# Fitting a nanobody to a helical face of an HPt domain-containing protein

How do you cover a patch of leucine, valine and alanine side chains while also satisfying the arginines and glutamates around it? Nonpolar groups need a close fit, while charged groups are costly to strip of water unless they find a partner. That is the problem posed by this helical site on an HPt domain-containing protein from unclassified Alphaproteobacteria.

Target sequence: MQVRVSLGVFAMITASQVAEVELHEPAQEDEPAIFDLAHLRRYTLDDLPLQREILELFRVQVLDSVAKLRASCDDRSAWAMAAHTLKGSARCVGAFRLGRAAERAERNSETAEARARSAGRVAEAAVVTLAHLG

Starting nanobody (VHH): EVQLVESGGGLVQAGGSLRLFCAASGFTLSDSMVAWLRQAPGKRREWVALILPNGSADYADSVKDRFTISRDNAKNTVSLQMNSLKPEDTAIYFCARIDRRGRVLWGQGTQVTVSS

A model of the two together, with the target as the first chain:
């Protein structure tokens, strides 16, 4: 019997375990780590096959989210959904730099121009994150 | 067996143009996202441009309207046309292929030097 793990189900499980968010302090932004492997290990209980499966789903989700954000610059509702989904997925696996870029994309959604600029920043963070994961 | 090779780098005067190529062997690029990144002396590697499988492209603000990424699926290559070059564009340029599974393959890099 094979248990299938969707990224959405993974996000729900790990979200119930998420600790309190620290207050952001500096005026200059410190970039978060590209990826926190200890985070992923902790939430997968050091199950290496599960980690691999979750990362495989995440890689595909990242590609899908980049494409959706790029296609949705003129559709604020679709934009918000894509940015929110990417933010949650990235944070659950420990991809905190990409999660930060997605959070900013969600917040900076007032105009199509702002969304287009954010799509570029998300694409940059996505490429860096995927390159880090190998 | 699989590799990605950049070419077309060199020395060019400010205001000039240069075309970089990223050629794949052992696999096809047509279903992959391809990105160009660059690393200037003393700086972190930064994103320059990407092209999605459907042909959509995106650019860093610093190169928008000067650089054009395009793909030639028949030649299994991606290119980066760089116009109106500035000394600030001096860097090692890397091509990265991200496949449909999100796996990344890097090229070795090609040097671009823009003199004033």

All structures here, and all verdicts on whether a change helps, hurts or preserves binding, come from computation rather than experiment. Numbering is sequential along each chain, with no antibody scheme applied. Each step is made on, and compared with, the best design so far, which I call the baseline.

At the start, the binder's Ala35 and Leu37 rest on target Val127, Leu50 on Ala123, Ile98 on Leu63, and Val104 on Leu130 and Ala131. Salt bridges link binder Asp58 to target Arg70, Asp61 to Arg121, and both Arg101 and Arg103 to Glu56.

## CDR2 and the CDR3 loop

Step 1 is L50R/G102N, and predicted binding is much weaker. The binder's Leu50, in CDR2, lies against target Ala123, while Gly102, in CDR3, skims target Arg59, Leu63, Leu130 and Gly134. The variant has no reliable placement, so either a charge in a nonpolar spot or extra bulk in the loop could be responsible.

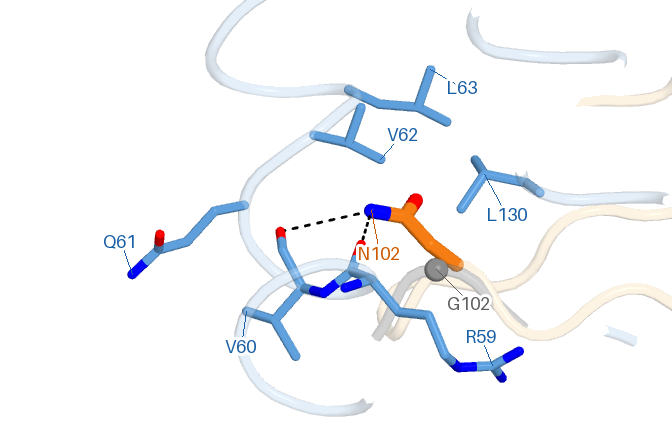
G102N near target Arg59, Leu63 and Leu130, with the old residue in gray, the new side chain in orange and target residues in blue. Here and below, any dashes link polar atoms that lie close in one sampled model; the description keeps to bonds found in a majority of the models.

Step 2, D58K/R100N, is far inferior by the score. Binder Asp58 pairs with target Arg70, whereas binder Arg100 only brushes target Val60 and Leu63. A lysine facing an arginine suggests repulsion, but with two changes and no dependable model of the complex, that remains an inference.

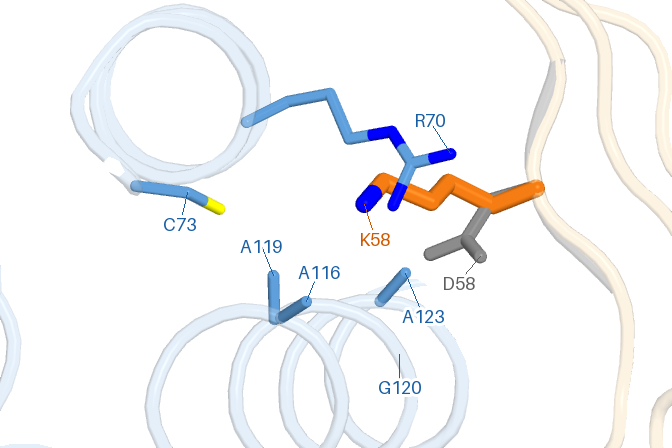
D58K laid onto the baseline pose, beside target Arg70, Gly120 and Ala123.

With D58V/R100T in step 3, predicted binding is greatly reduced, and the binding mode is again uncertain. Valine would not repel target Arg70, but it cannot form the salt bridge either. Losing that pairing may be enough, although the binder's Arg100 is also gone.

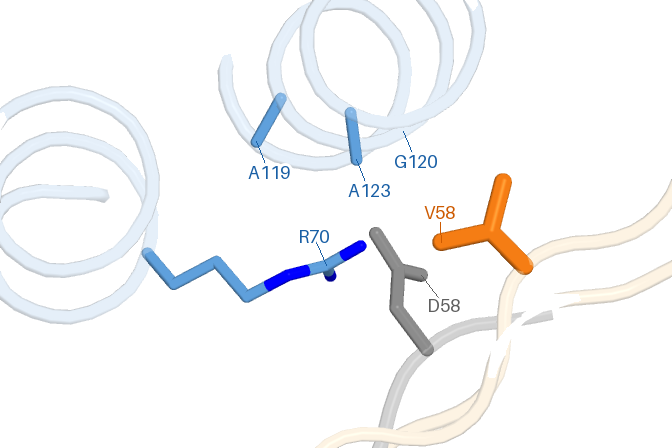
D58V with target Arg70, Ala119, Gly120 and Ala123.

Step 4 makes G102N alone, and predicted binding is much weaker. This change suffices to leave the nanobody without a convincing pose. Glycine has no side chain and allows unusual backbone angles, so the loop may need its smallness or its flexibility near target Arg59 and Leu63.

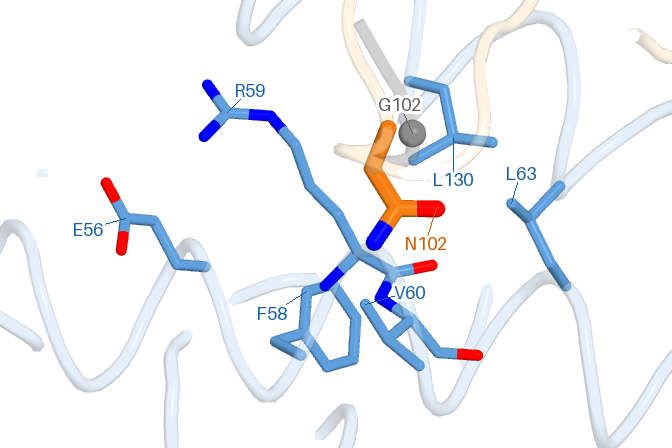
G102N superimposed on the baseline pose, among target Arg59, Val60, Leu63 and Leu130.

D58G/G102S, step 5, is far inferior by the score. It removes the carboxylate that meets target Arg70 and adds a small side chain at binder position 102. No trustworthy complex emerges, and the two effects cannot be separated.

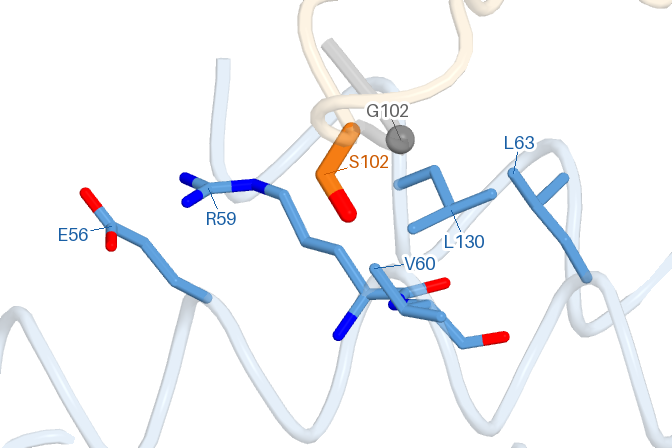
G102S placed on the baseline pose, near target Arg59, Leu63 and Leu130.

Step 6, R101H, leaves predicted binding essentially unchanged. The salt bridge to target Glu56 gives way to glancing contacts with Glu56, Arg59, Val60 and Leu63, and binder Ile98 slips off Leu63. The bridge seems to be worth little, perhaps because water competes for both charges. The baseline keeps Arg101.

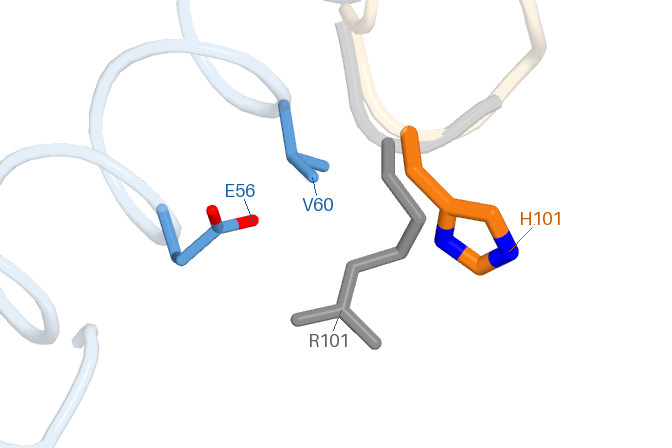
R101H beside target Glu56 and Val60.

In step 7, L50Y sharply reduces predicted binding. Leucine fits against target Ala123, but the tyrosine variant cannot be placed with confidence. A rigid ring with a hydroxyl may be too large for this space, as the arginine of step 1 may also be.

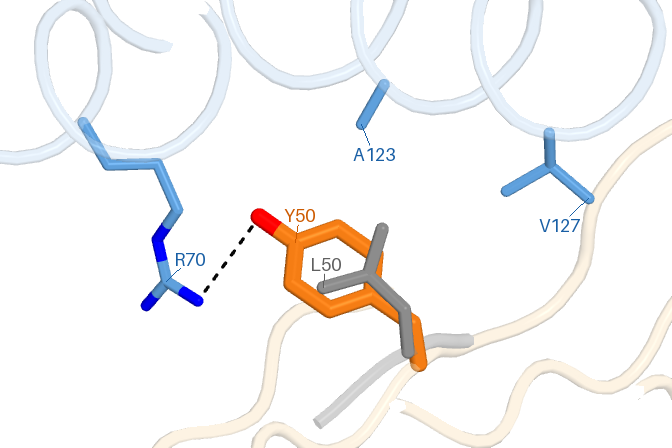
L50Y with target Arg70, Ala123 and Val127.

## CDR1 and the flank of CDR3

Step 8 is M33W/R100T, and predicted binding is much stronger. In CDR1, Met33 only grazes target Leu63 and Val127, whereas tryptophan lies against both and reaches Val66 and Ala126. Binder Thr100 stays as peripheral as the arginine it replaces, so the broad ring covering nonpolar surface is the likelier cause, though it is not tested alone.

The neighbours shift too. The binder's Trp47 and Leu50 take over target Val127 from Ala35 and Leu37, Trp47 leaves target Gly120, and binder Ser56 gains a hydrogen bond to target Arg70. Both changes enter the baseline.

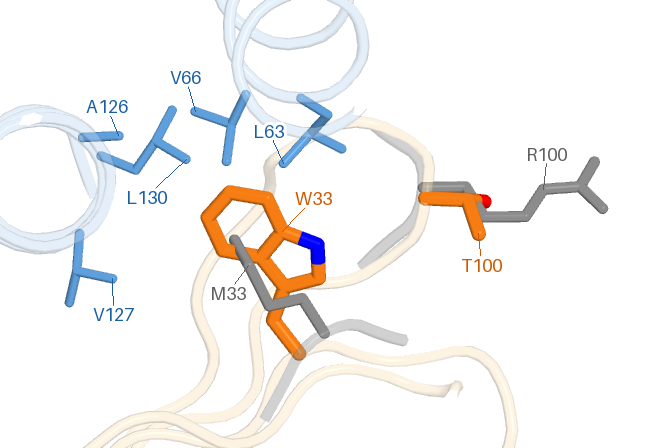
M33W/R100T with target Leu63, Val66, Ala126 and Val127.

R103E/V104L, step 9, is far inferior by the score. Binder Arg103 bridges to target Glu56 and lies along Arg59 despite their shared charge, while glutamate holds no lasting contact. At binder position 104, leucine keeps target Leu130 and trades Gly134 for Ala131. The charge reversal near Glu56 looks like the more probable cost, and neither change is kept.

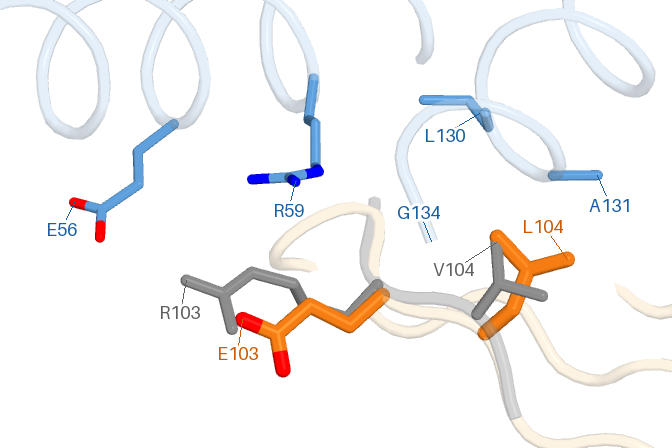
R103E/V104L near target Glu56, Arg59, Leu130 and Ala131.

## CDR2 beside target Val66 and Arg70

In step 10, L52Y improves predicted binding. Leucine rests on target Arg70, and tyrosine keeps that contact while extending to Val66. A flat ring can lie along an arginine and cover a neighbouring nonpolar group, which may outweigh binder Arg44 now approaching the like-charged target Arg97. Tyr52 joins the baseline.

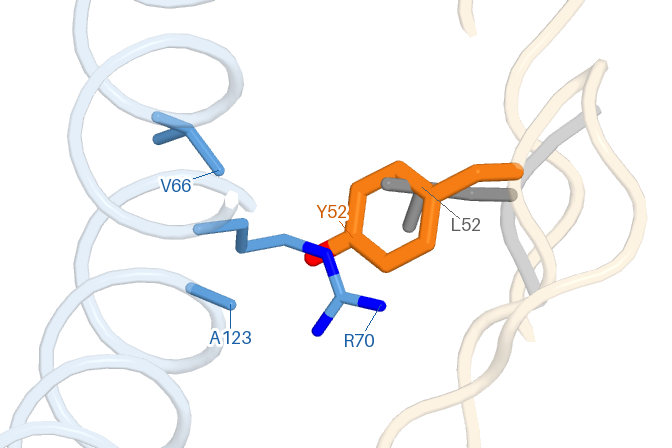
L52Y beside target Val66, Arg70 and Ala123.

In step 11, Y52Q weakens predicted binding. Glutamine makes only faint contact with target Val66 and Arg70, and binder Ser56 loses its hydrogen bond to Arg70, although binder Trp33 picks up target Ala126. A flexible amide apparently cannot replace the ring's surface, so tyrosine stays.

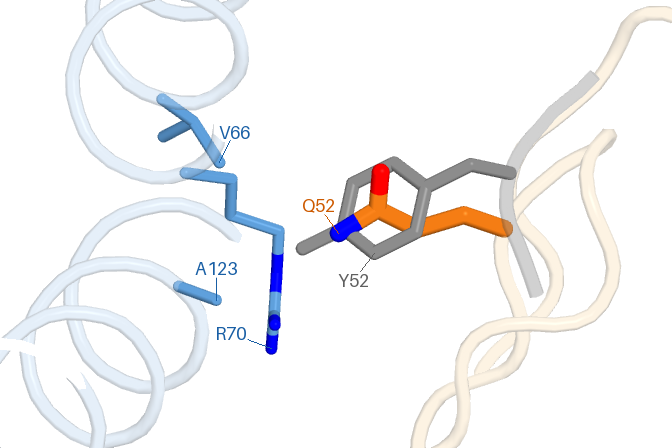
Y52Q beside target Val66, Arg70 and Ala123.

## The loops around target Leu63 and Val127

After R101D in step 12, predicted binding is about the same. In this baseline, binder Arg101 merely brushes target Arg59, Val60 and Leu63. Aspartate does likewise, and the backbone of binder Gly102 gains a hydrogen bond to Arg59. Tolerating a reversed charge suggests that this side chain contributes little, and the baseline stands.

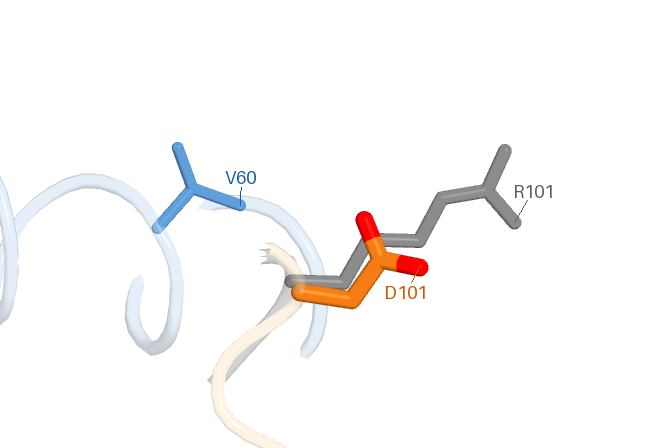
R101D next to target Val60.

Step 13, R101S/G102V, gives much weaker predicted binding. Both original residues touch the surface around target Arg59 and Leu63 only lightly, yet the variant has no credible docked arrangement. Since binder position 101 accepts histidine and aspartate, suspicion falls on the branched valine replacing glycine.

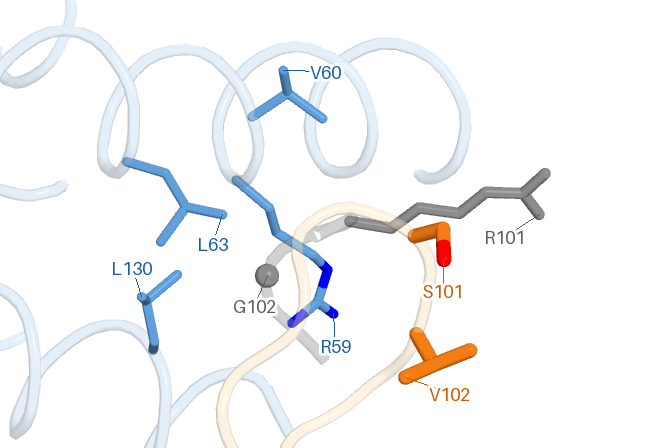
R101S/G102V overlaid on the baseline pose, with target Arg59, Val60, Leu63 and Leu130.

For L50F/I98A, step 14, predicted binding is greatly reduced. Binder Leu50 and Ile98 both press on target Val127, and Ile98 also meets Leu130. Enlarging one could cause crowding, and shrinking the other could leave a cavity, but the model is too uncertain to show either.

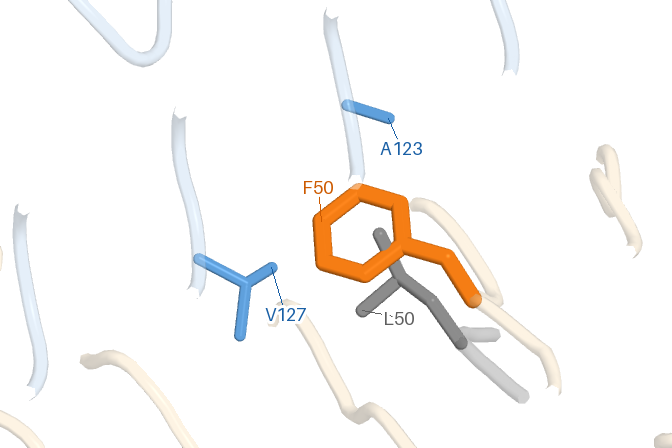
L50F with target Ala123 and Val127.

Step 15, W33F/V104L, is superior by the score. Phenylalanine keeps target Leu63 but gives up tryptophan's contacts with Val66 and Val127, while leucine adds Ala131 to valine's contact with Leu130. Binder Trp47, Tyr52 and Ile98 gain target Ala123, Ala67 and Leu63 respectively, and binder Ser56 loses its hydrogen bond to target Arg70.

The smaller ring may let its neighbours settle closer, or the longer leucine may supply the gain. Both changes are carried forward, and the result further implicates R103E in step 9.

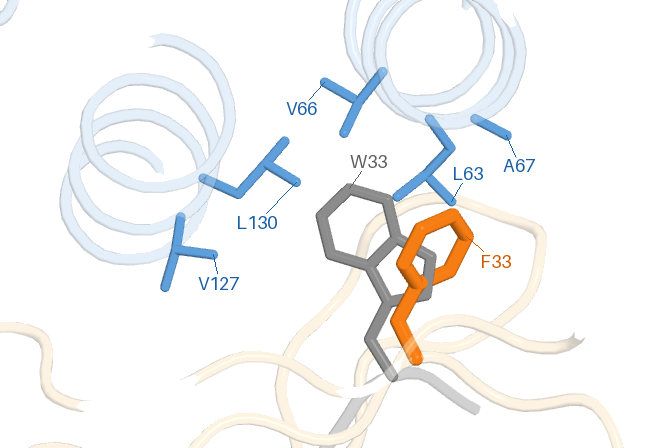
W33F among target Leu63, Val66, Ala67 and Val127.

With F33I in step 16, predicted binding is much weaker. Isoleucine scarcely reaches target Leu63, where the ring sits snugly, and binder Leu50 loses target Val127. Being nonpolar seems insufficient here, probably because a shorter, branched side chain lacks the reach and flat face of a ring.

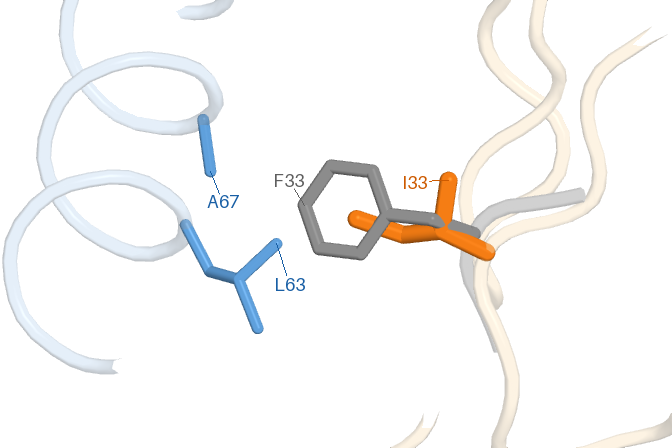
F33I near target Leu63 and Ala67.

## The polar rim at target Arg70 and Arg59

Step 17 makes D58V alone, and it is far inferior by the score. Valine preserves aspartate's contact with target Gly120 but forfeits the salt bridge to Arg70, and binder Trp47 comes off target Ala123. This supports the idea that the charge matters, in keeping with the earlier lysine, valine and glycine variants.

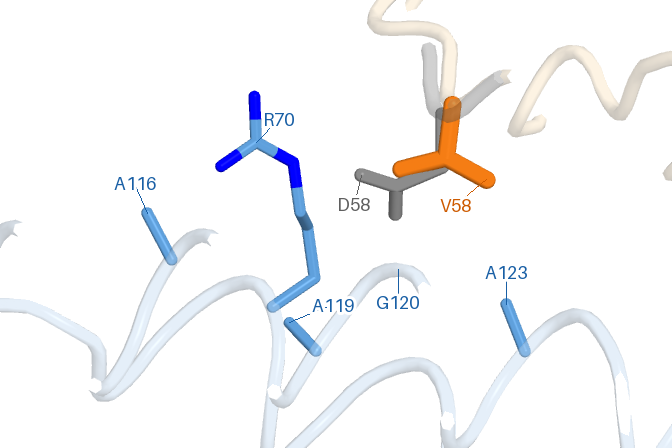
D58V with target Arg70, Gly120 and Ala123.

S56R/G102L, step 18, sharply reduces predicted binding. Binder Ser56 sits against target Arg70, where another arginine could be repelled, and leucine adds bulk where binder Gly102 skims target Arg59, Leu63 and Leu130. With no reliable pose, either explanation is possible.

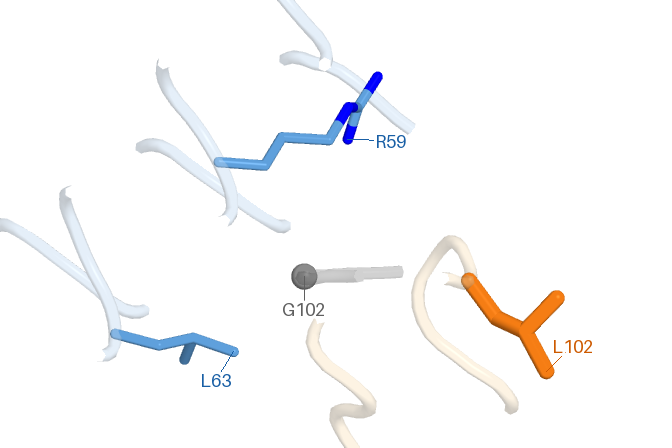
G102L set onto the baseline pose, beside target Arg59 and Leu63.

## The interface as a whole

The best design is the one from step 15, which differs from the start by M33F/L52Y/R100T/V104L. Its predicted binding is much stronger than the starting nanobody's, and its interface is modelled with confidence.

Final sequence: EVQLVESGGGLVQAGGSLRLFCAASGFTLSDSFVAWLRQAPGKRREWVALIYPNGSADYADSVKDRFTISRDNAKNTVSLQMNSLKPEDTAIYFCARIDTRGRLLWGQGTQVTVSS

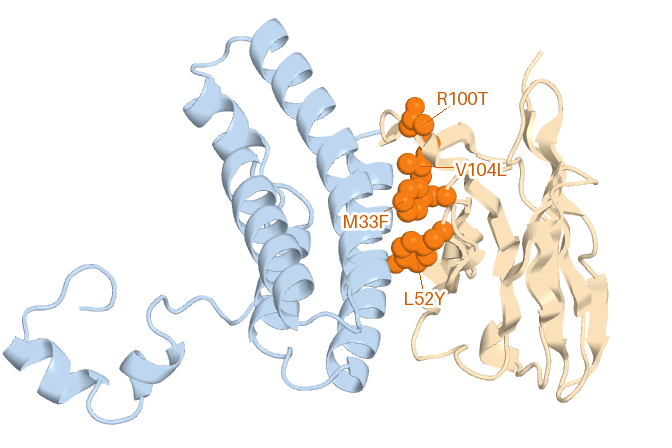
The whole final complex, with the target in pale blue, the binder in pale orange and the side chains that differ from the start as orange spheres.

Over the nonpolar patch, the predictions favor aromatic rings at binder positions 33 and 52: phenylalanine on target Leu63, and tyrosine across Val66, Ala67 and Arg70. Aliphatic side chains fill in around them, with binder Leu50 on target Val127, Ile98 on Leu63, and Leu104 on Leu130 and Ala131. The binder's framework adds packing through Leu37, Trp47 and Trp106, plus a salt bridge from Asp61 to target Arg121, though none of these is varied.

At the rim, they favor binder Asp58 opposite target Arg70 and, less directly, binder Arg103 opposite target Glu56. Binder Arg101 also bridges to Glu56 in the final model, but histidine and aspartate serve about equally well in earlier baselines.

The predictions argue against removing the binder's negative charge at 58, putting a ring at 50, or using isoleucine at 33 or glutamine at 52. They also favor keeping Gly102 despite its slight contacts: every variant that replaces it has much weaker predicted binding, although only asparagine is tested alone.